# Fitting a minibinder to a strand edge and its neighboring helices

An exposed strand edge offers a binder backbone hydrogen bonds, but the binder must also suit the side chains around it. On this target, a restriction endonuclease from Gammaproteobacteria (possibly a single domain of it), those included oily, aromatic and acidic groups. A 78-residue minibinder had to accommodate all three. Every structure and outcome here came from comparing computed predictions, and none was measured.

Target sequence: MPINGRSKGHAFERDLIKKFQDEFGECASHLRRNLEQYQTAGKADIEFNNLMIEAKRYKSGNWHKEEWWDQALTSAGDEYLPILIYKYDRQPIKFVFRLSDLMGKGYESDTATVDYETGIMLMRELLEM

Starting binder: MARLEQLGLPDLPGDEPVDEVVRVPNANLLMPGVPPNALVRVRREPRPDTVTVRATDVESGREQVIIVQRASARRAAR

The two are predicted to dock like this:
């Protein structure tokens, strides 16, 4: 299937799943099954317990697009916590969180962008086992 | 307890500059490898579109950086 942007995104999602398994161990062991289920159904999102993760992988840029965050919010809905993870070529992975999930009420329209190490730390605090 | 309220983080997205040292009870959760109750220097650096918050463990120099983007800045260039 000649899918340029889709193929790069699927590889990134697989890489993220491996990173989550390395970082979270047994808590993330089921993610491979969940990713296969979503990919079979045509969905690209990663569901990790109470977290819904949108992944974006592109060649060039320096900041995430507002529409990517809107997609993360839509995918998470009311039942999941949204996370956007994005990477450009030759740049580090970035994580985007809804600020209210980190700070509480009053920050529902704000976001926090952090590097990989901080992103994993925040995921540990948000994740329901 | 699943909420991050217990980490003791201050109002990160405020509009005023901040540079203060506070004792953070759960610093080990905020900065892995740092002991609990560590002294943490918190700096808030407001910018036109974002607010950069830096939390630095005083003893080790380990640092976490959080870039806050407000909803109004996302919709418009100002």
């Amino acid at each position: 299937m000649p899918i340029n942007g889709r193929s790069k995104g699927h590889a990134f999602e697989r890489d993220l799943i491996k990173k989550f398994q390395d970082e979270f161990g047994e808590c993330a062991s089921h993610l491979r099954r969940n990713l296969e289920q979503y990919q079979t159904a045509g969905k690209a999102d990663i569901e990790f317990n109470n977290l819904m993760i949108e992944a974006k992988r592109y060649k060039s840029g320096n900041w995430h697009k507002e529409e990517w965050w809107d997609q993360a919010l839509t995918s998470a809905g009311d039942e999941y916590l949204p996370i956007l993870i994005y990477k450009y070529d030759r740049q580090p992975i970035k994580f985007v969180f809804r600020l209210s999930d980190l700070m509480g009420k009053g920050y529902e329209s704000d976001t926090a962008t952090v590097d990989y190490e901080t992103g994993i730390m925040l995921m540990r605090e948000l994740l329901e086992m | 307890m699943a909420r991050l309220e217990q980490l003791g983080l201050p109002d990160l997205p405020g509009d005023e500059p901040v540079d203060e040292v506070v004792r953070v009870p759960n610093a080990n959760l905020l900065m892995p490898g740092v002991p609990p109750n560590a002294l943490v220097r918190v700096r808030r650096e407001p910018r036109p579109d974002t607010v950069t918050v830096r939390a630095t463990d005083v003893e080790s120099g380990r640092e976490q950086v959080i870039i806050v983007q407000r909803a109004s800045a996302r919709r418009a260039a100002r």

In the starting model, the binder's fourth strand paired with the target's strand at Thr111 and Thr113, close to target Trp63. The binder's N-terminal loop lay against target Leu99, Leu102, Met103 and Tyr107, while another loop reached the target helix bearing Met121 and Glu125. Each trial made one edit to the working design, meaning the best design up to that point, and was judged against it.

## Along the target's acidic helix

Trial 1 made Q64N, and under this variant the predicted interaction with the target was essentially unaffected. Gln64, on the binder's fourth strand, had rested against target Thr118 and formed a hydrogen bond with it. Asparagine carries the same amide on a chain one carbon shorter, and it kept both interactions, so the extra reach of glutamine seemed unnecessary. The working design retained Gln64.

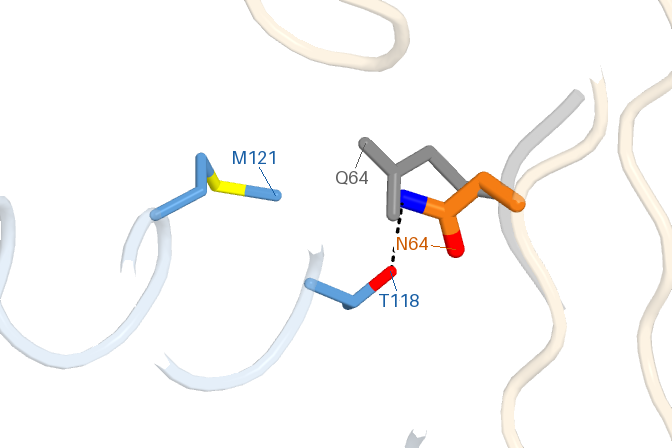
Q64N is shown with the old side chain in gray, the new one in orange, and target Thr118 and Met121 in blue. Each close-up shows one of several predicted models, with close polar atoms joined by dashes; the discussion ignores those that don't recur across predictions.

Trial 2 made L29G, and predicted binding went up. The binder's loop residue Leu29 had pressed against target Glu125, whereas glycine only grazed target Met121. A hydrocarbon side chain is a poor partner for a carboxylate, since it can displace water without replacing the hydrogen bonds. Removing it may have relieved that mismatch. L29G was carried forward.

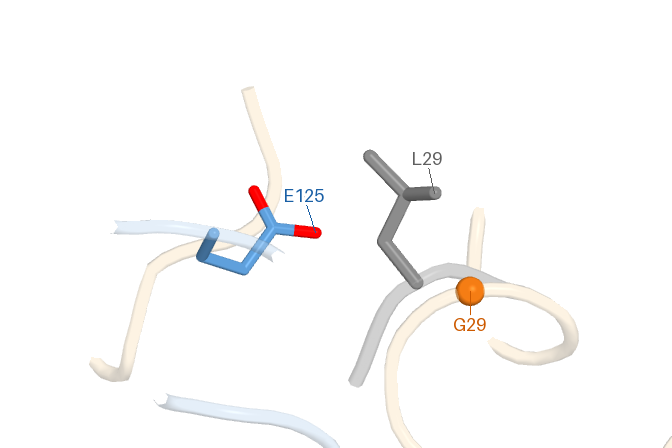
L29G is shown beside target Glu125.

Given N28G in trial 3, the model expected greatly diminished binding. Neither asparagine nor glycine at this binder loop position kept a steady contact with the target, so the contacts did not explain the loss. One possibility was that a second glycine, directly beside Gly29, left the loop too flexible to hold its shape. Asn28 stayed.

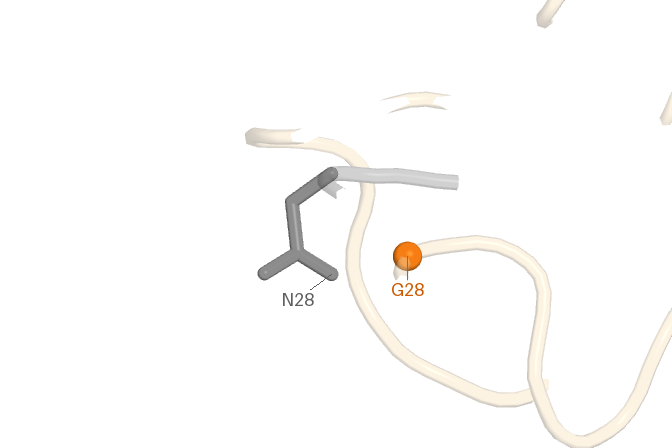
N28G is shown with no target residue near enough to draw.

In trial 4, the predicted effect of P32Q was weaker binding. Binder Pro32 had touched target Met121 in the starting model, but had no lasting partner in the working design. Glutamine gained only a glancing contact with target Glu117, and elsewhere binder Arg74 lost a hydrogen bond to target Thr111. Because proline restricts the backbone, its value may have lain in shaping the loop. The edit was dropped.

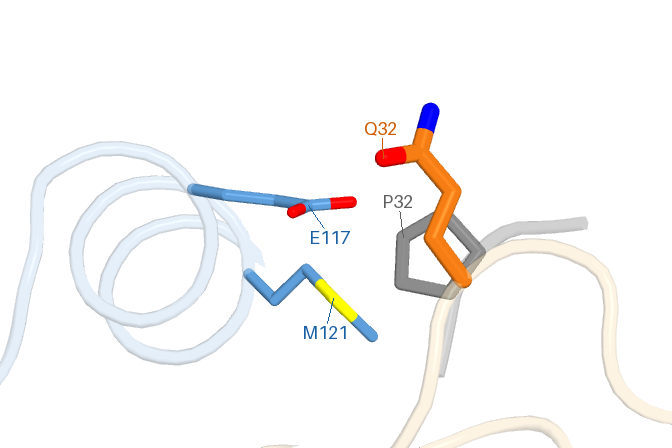
P32Q is shown with target Glu117 and Met121.

## The N-terminal loop and the paired strands

For L9Q in trial 5, the prediction was that binding deteriorated sharply. Leu9, in the binder's N-terminal loop, had no consistent contact with the target, and glutamine merely brushed target Met103. Other contacts shifted: binder Met1 settled against target Leu126, and binder Arg74 traded its hydrogen bond with target Thr111 for one with the backbone of Ser109. Such scattered changes suggested that leucine had helped organize the binder itself, a job that a polar amide might do poorly. Leu9 was kept.

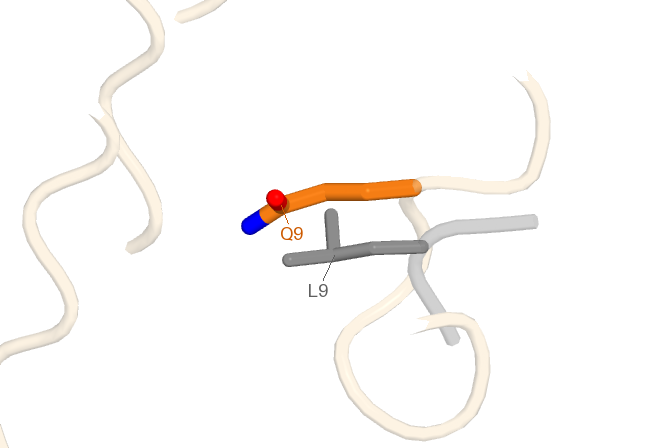
L9Q is shown without target residues, as none lay close enough.

In trial 6, I67M, when placed in the working design, shifted predicted binding very unfavorably. Ile67, on the binder's fourth strand, had leaned on target Trp63 while its backbone hydrogen-bonded to that of target Thr113. With methionine, the binder could not be placed reliably, so there were no new contacts to interpret. Isoleucine branches close to the backbone and favors extended strands, and the more flexible methionine may have supported the pairing less well despite being hydrophobic too. Ile67 remained.

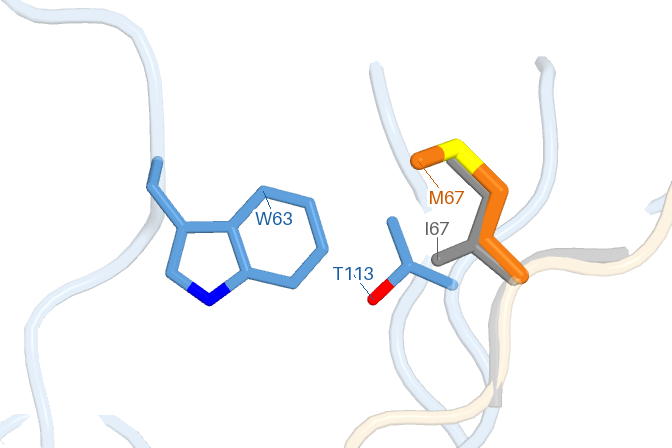
I67M is shown with target Trp63 and Thr113.

Trial 7 made Q69N, under which the modelled interaction was strongly disfavored. Further along the same binder strand, Gln69 had both lain against target Trp63 and hydrogen-bonded to it. Asparagine kept the packing and the backbone pairing with target Thr111, but lost the hydrogen bond to Trp63, probably because its amide fell short. Binder Pro13 also parted from target Leu99, and binder Arg74 lost its hydrogen bond to Thr111. The shortening that position 64 had tolerated was costly here, and Gln69 stayed.

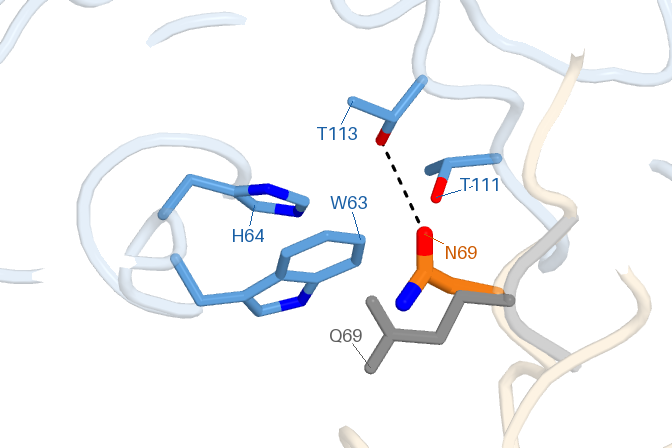
Q69N is shown with target Trp63, His64, Thr111 and Thr113.

When trial 8 made L12I, predicted binding went down. Leu12 in the binder's N-terminal loop had nestled against target Met103, but isoleucine found no stable partner. Binder Pro32 gained a contact with target Met121, while the hydrogen bond from binder Arg74 to target Thr111 disappeared. Leucine and isoleucine are isomers, so the result pointed to shape: moving the branch toward the backbone apparently spoiled the fit to Met103. The edit was discarded.

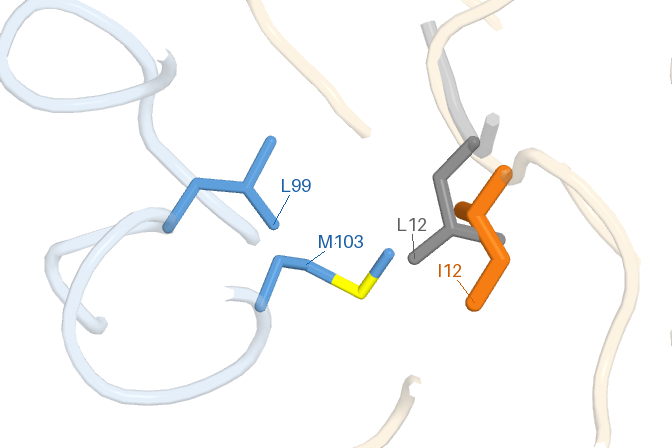
L12I is shown with target Leu99 and Met103.

Given E5R in trial 9, the model expected diminished binding. Glu5, in the same binder loop, had only skimmed target Met103, whereas arginine packed against it. That closer contact did not account for the decline. Reversing the charge might have disturbed the loop, which already carried Arg3 nearby, but this was only a conjecture. The working design kept Glu5.

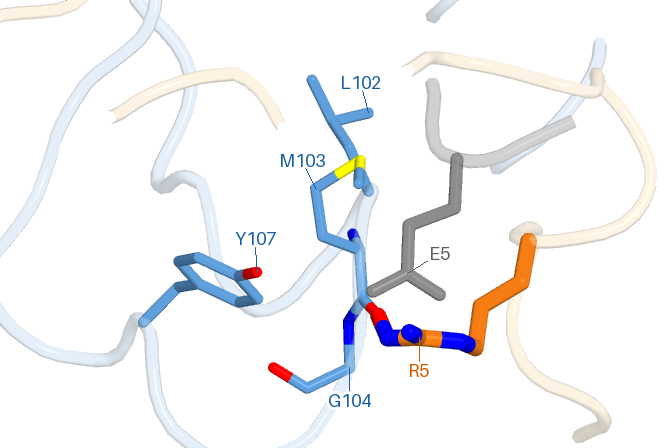
E5R is shown with target Leu102, Met103, Gly104 and Tyr107, with the old binder laid onto the new pose.

## Around target Thr118 and Glu125

In trial 10, the expected effect of Q64M was stronger binding. In the working design, binder Gln64 still rested on target Thr118, but without the hydrogen bond seen in the starting model. Methionine rested on the same residue. It has a similar reach and a nonpolar end, so it plausibly suited the threonine's methyl group while avoiding the cost of partly burying an amide. Q64M joined L29G in the working design.

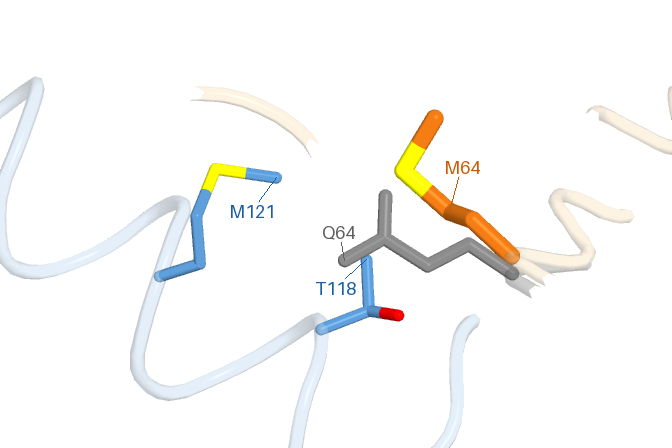
Q64M is shown with target Thr118 and Met121.

For G29N in trial 11, the takeaway was that predicted binding held roughly steady. Binder Gly29 had only lightly touched target Met121 and Glu125, while asparagine lay against Glu125 and hydrogen-bonded to it. Binder Pro32 also gained a contact with target Glu117, but binder Arg3 lost its packing and salt bridge with Glu125. These gains and losses may have cancelled. Together with trial 2, this suggested that position 29 had room for a side chain, and that leucine's oily character had been the likelier difficulty. Gly29 stayed.

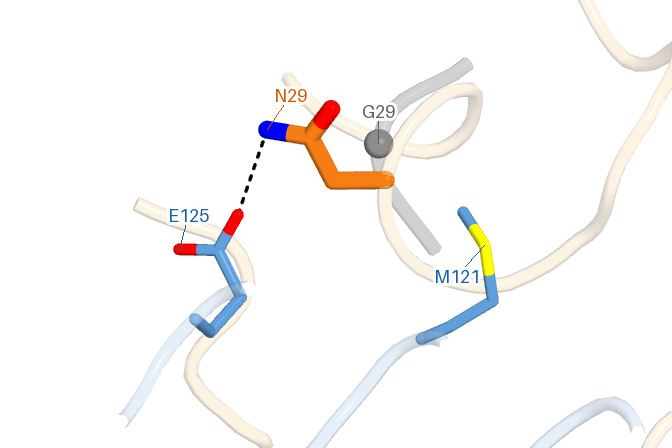
G29N is shown with target Met121 and Glu125.

In trial 12, placing M64K in the working design shifted computed binding very unfavorably. The binder's Met64 had sat on target Thr118, whereas lysine lay against target Glu117 and formed salt bridges with it and Asp115. Binder Pro32 gained a contact with Glu117 too. However, binder Arg3 lost its hold on target Glu125, and the backbone hydrogen bond from binder Pro10 to target Tyr107 vanished. Charged groups must shed water to pair, and the new salt bridges apparently could not repay that cost along with the lost contacts. Met64 was retained.

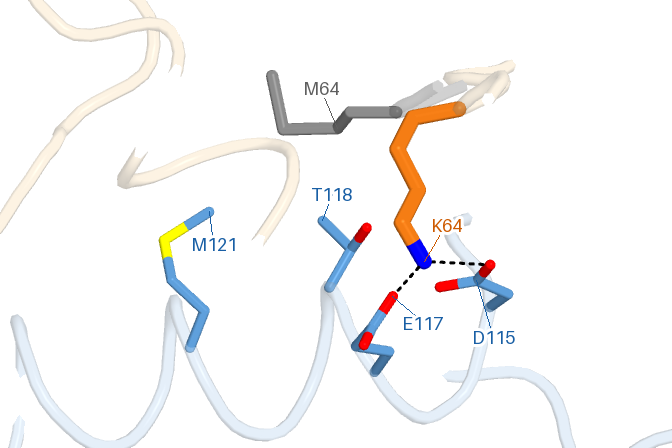
M64K is shown with target Asp115, Glu117, Thr118 and Met121.

## The strand edge and the hydrophobic patch

Under V68D, the edit in trial 13, the predicted interaction was heavily disfavored. Val68, on the binder's fourth strand, had made only faint contact with target Leu99, Thr111 and Ala112. With aspartate, the binder adopted a different pose, and the new carboxylate lay near the like charge of target Asp110. Repulsion was one plausible cause, and aspartate is also much less suited to strands than valine. Val68 stayed.

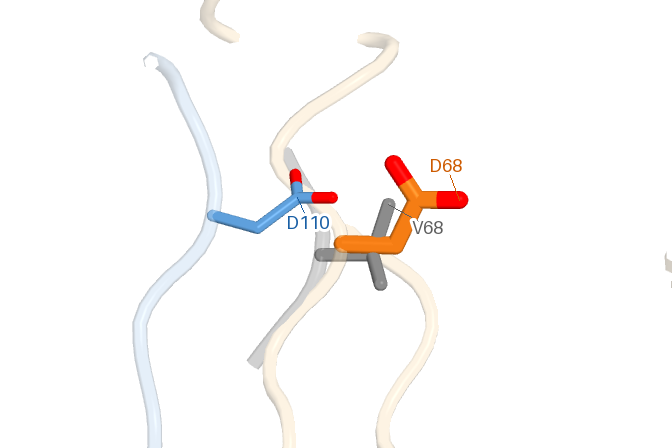
V68D is shown near target Asp110, with the old binder laid onto the new pose.

When trial 14 made L4D, predicted binding fell steeply. The binder's loop residue Leu4 had fitted against target Leu102 and Met103, and aspartate maintained no contact with the target. The interactions of binder Arg3 with target Glu125, and of binder Pro10 with target Tyr107, were lost as well. A carboxylate prefers water to an oily patch, so the edit probably released an anchor for the wider N-terminal loop. Leu4 was kept.

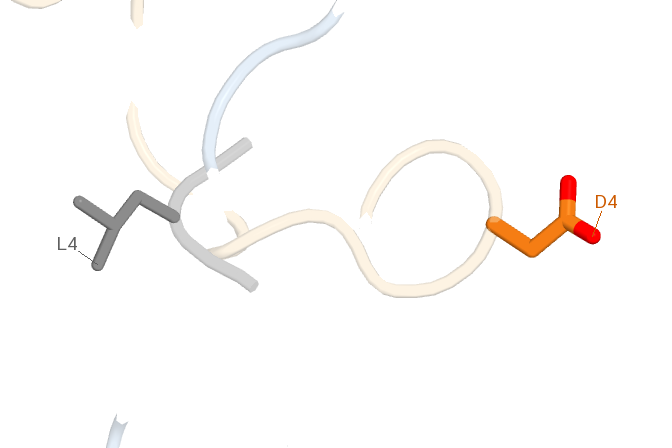
L4D is shown with the old binder laid onto the new pose and no target residue near enough to draw.

## Beside target Trp63

Given Q69E in trial 15, the model expected binding to be largely unaltered. Glutamate preserved binder Gln69's hydrogen bond to target Trp63 and its backbone pairing with target Thr111. It no longer packed against Trp63, although binder Arg70 gained a contact with target Asp110. Glutamate matches glutamine in length and can likewise accept a hydrogen bond, which suggested that reach mattered more than charge here. The working design kept Gln69.

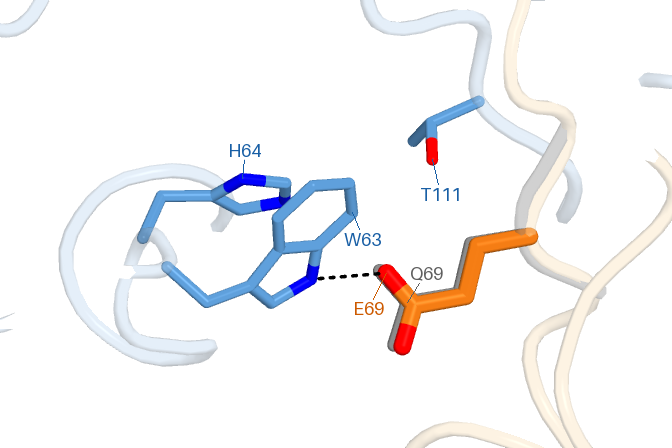
Q69E is shown with target Trp63, His64 and Thr111.

Trial 16 made Q69N, now in the design carrying Met64, and the predicted effect was weaker binding. Asparagine retained the backbone pairing with target Thr111 but lost both the hydrogen bond and the packing with target Trp63. Binder Pro10 also lost its backbone hydrogen bond to target Tyr107. The penalty was milder than in trial 7, but both results fitted a side chain too short to bond with the tryptophan. The edit was not kept.

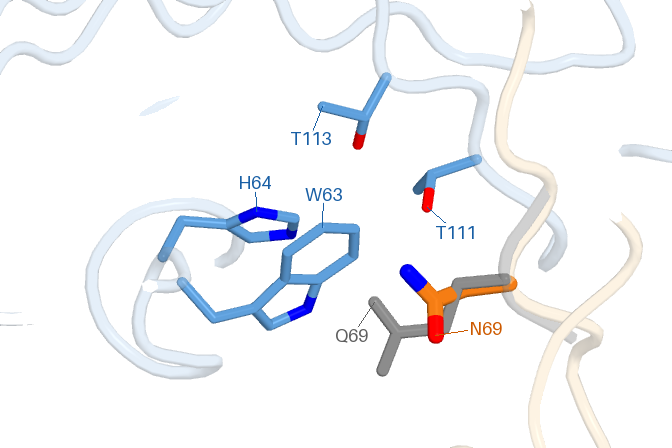
Q69N is shown among target Trp63, His64, Thr111 and Thr113.

## The interface as a whole

The best design overall carried L29G and Q64M. Its predicted binding was far better than that of the starting binder, and its interface was modelled with confidence.

Final binder: MARLEQLGLPDLPGDEPVDEVVRVPNANGLMPGVPPNALVRVRREPRPDTVTVRATDVESGREMVIIVQRASARRAAR

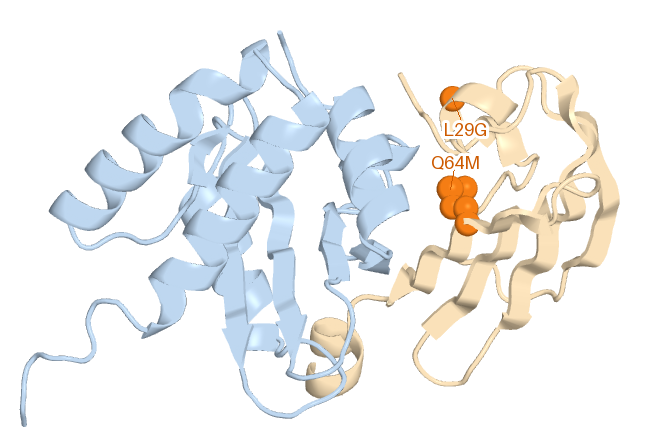
The whole final complex is shown with the target in pale blue, the binder in pale orange, and the side chains that differ from the start as orange spheres.

The predictions favored a binder strand paired with target Thr111 and Thr113, with branched hydrophobic residues along it. Binder Ile66, which was never varied, covered target Ala112 and Val114, while Ile67 met target Trp63 and Val68 appeared to support the pose. Binder position 69 did best with a hydrogen-bonding side chain as long as glutamine or glutamate.

Along the acidic helix, the predictions preferred nonpolar methionine at binder position 64, facing target Thr118, and glycine or a small polar residue at position 29. In the final model, binder Arg3 and Arg62 supplied the salt bridges, to target Glu125 and Glu117 respectively. The target's oily patch around Leu102 and Met103 was best served by leucines at binder positions 4 and 12, with binder Pro13 against target Leu99 and Tyr107.

The binder changes that the predictions argued against were aspartate at 4 or 68, lysine at 64, arginine at 5, and the seemingly conservative L12I, I67M and Q69N. They also favored keeping Leu9, Asn28 and Pro32, loop residues that made little contact with the target but may have held the binder in the shape this site required.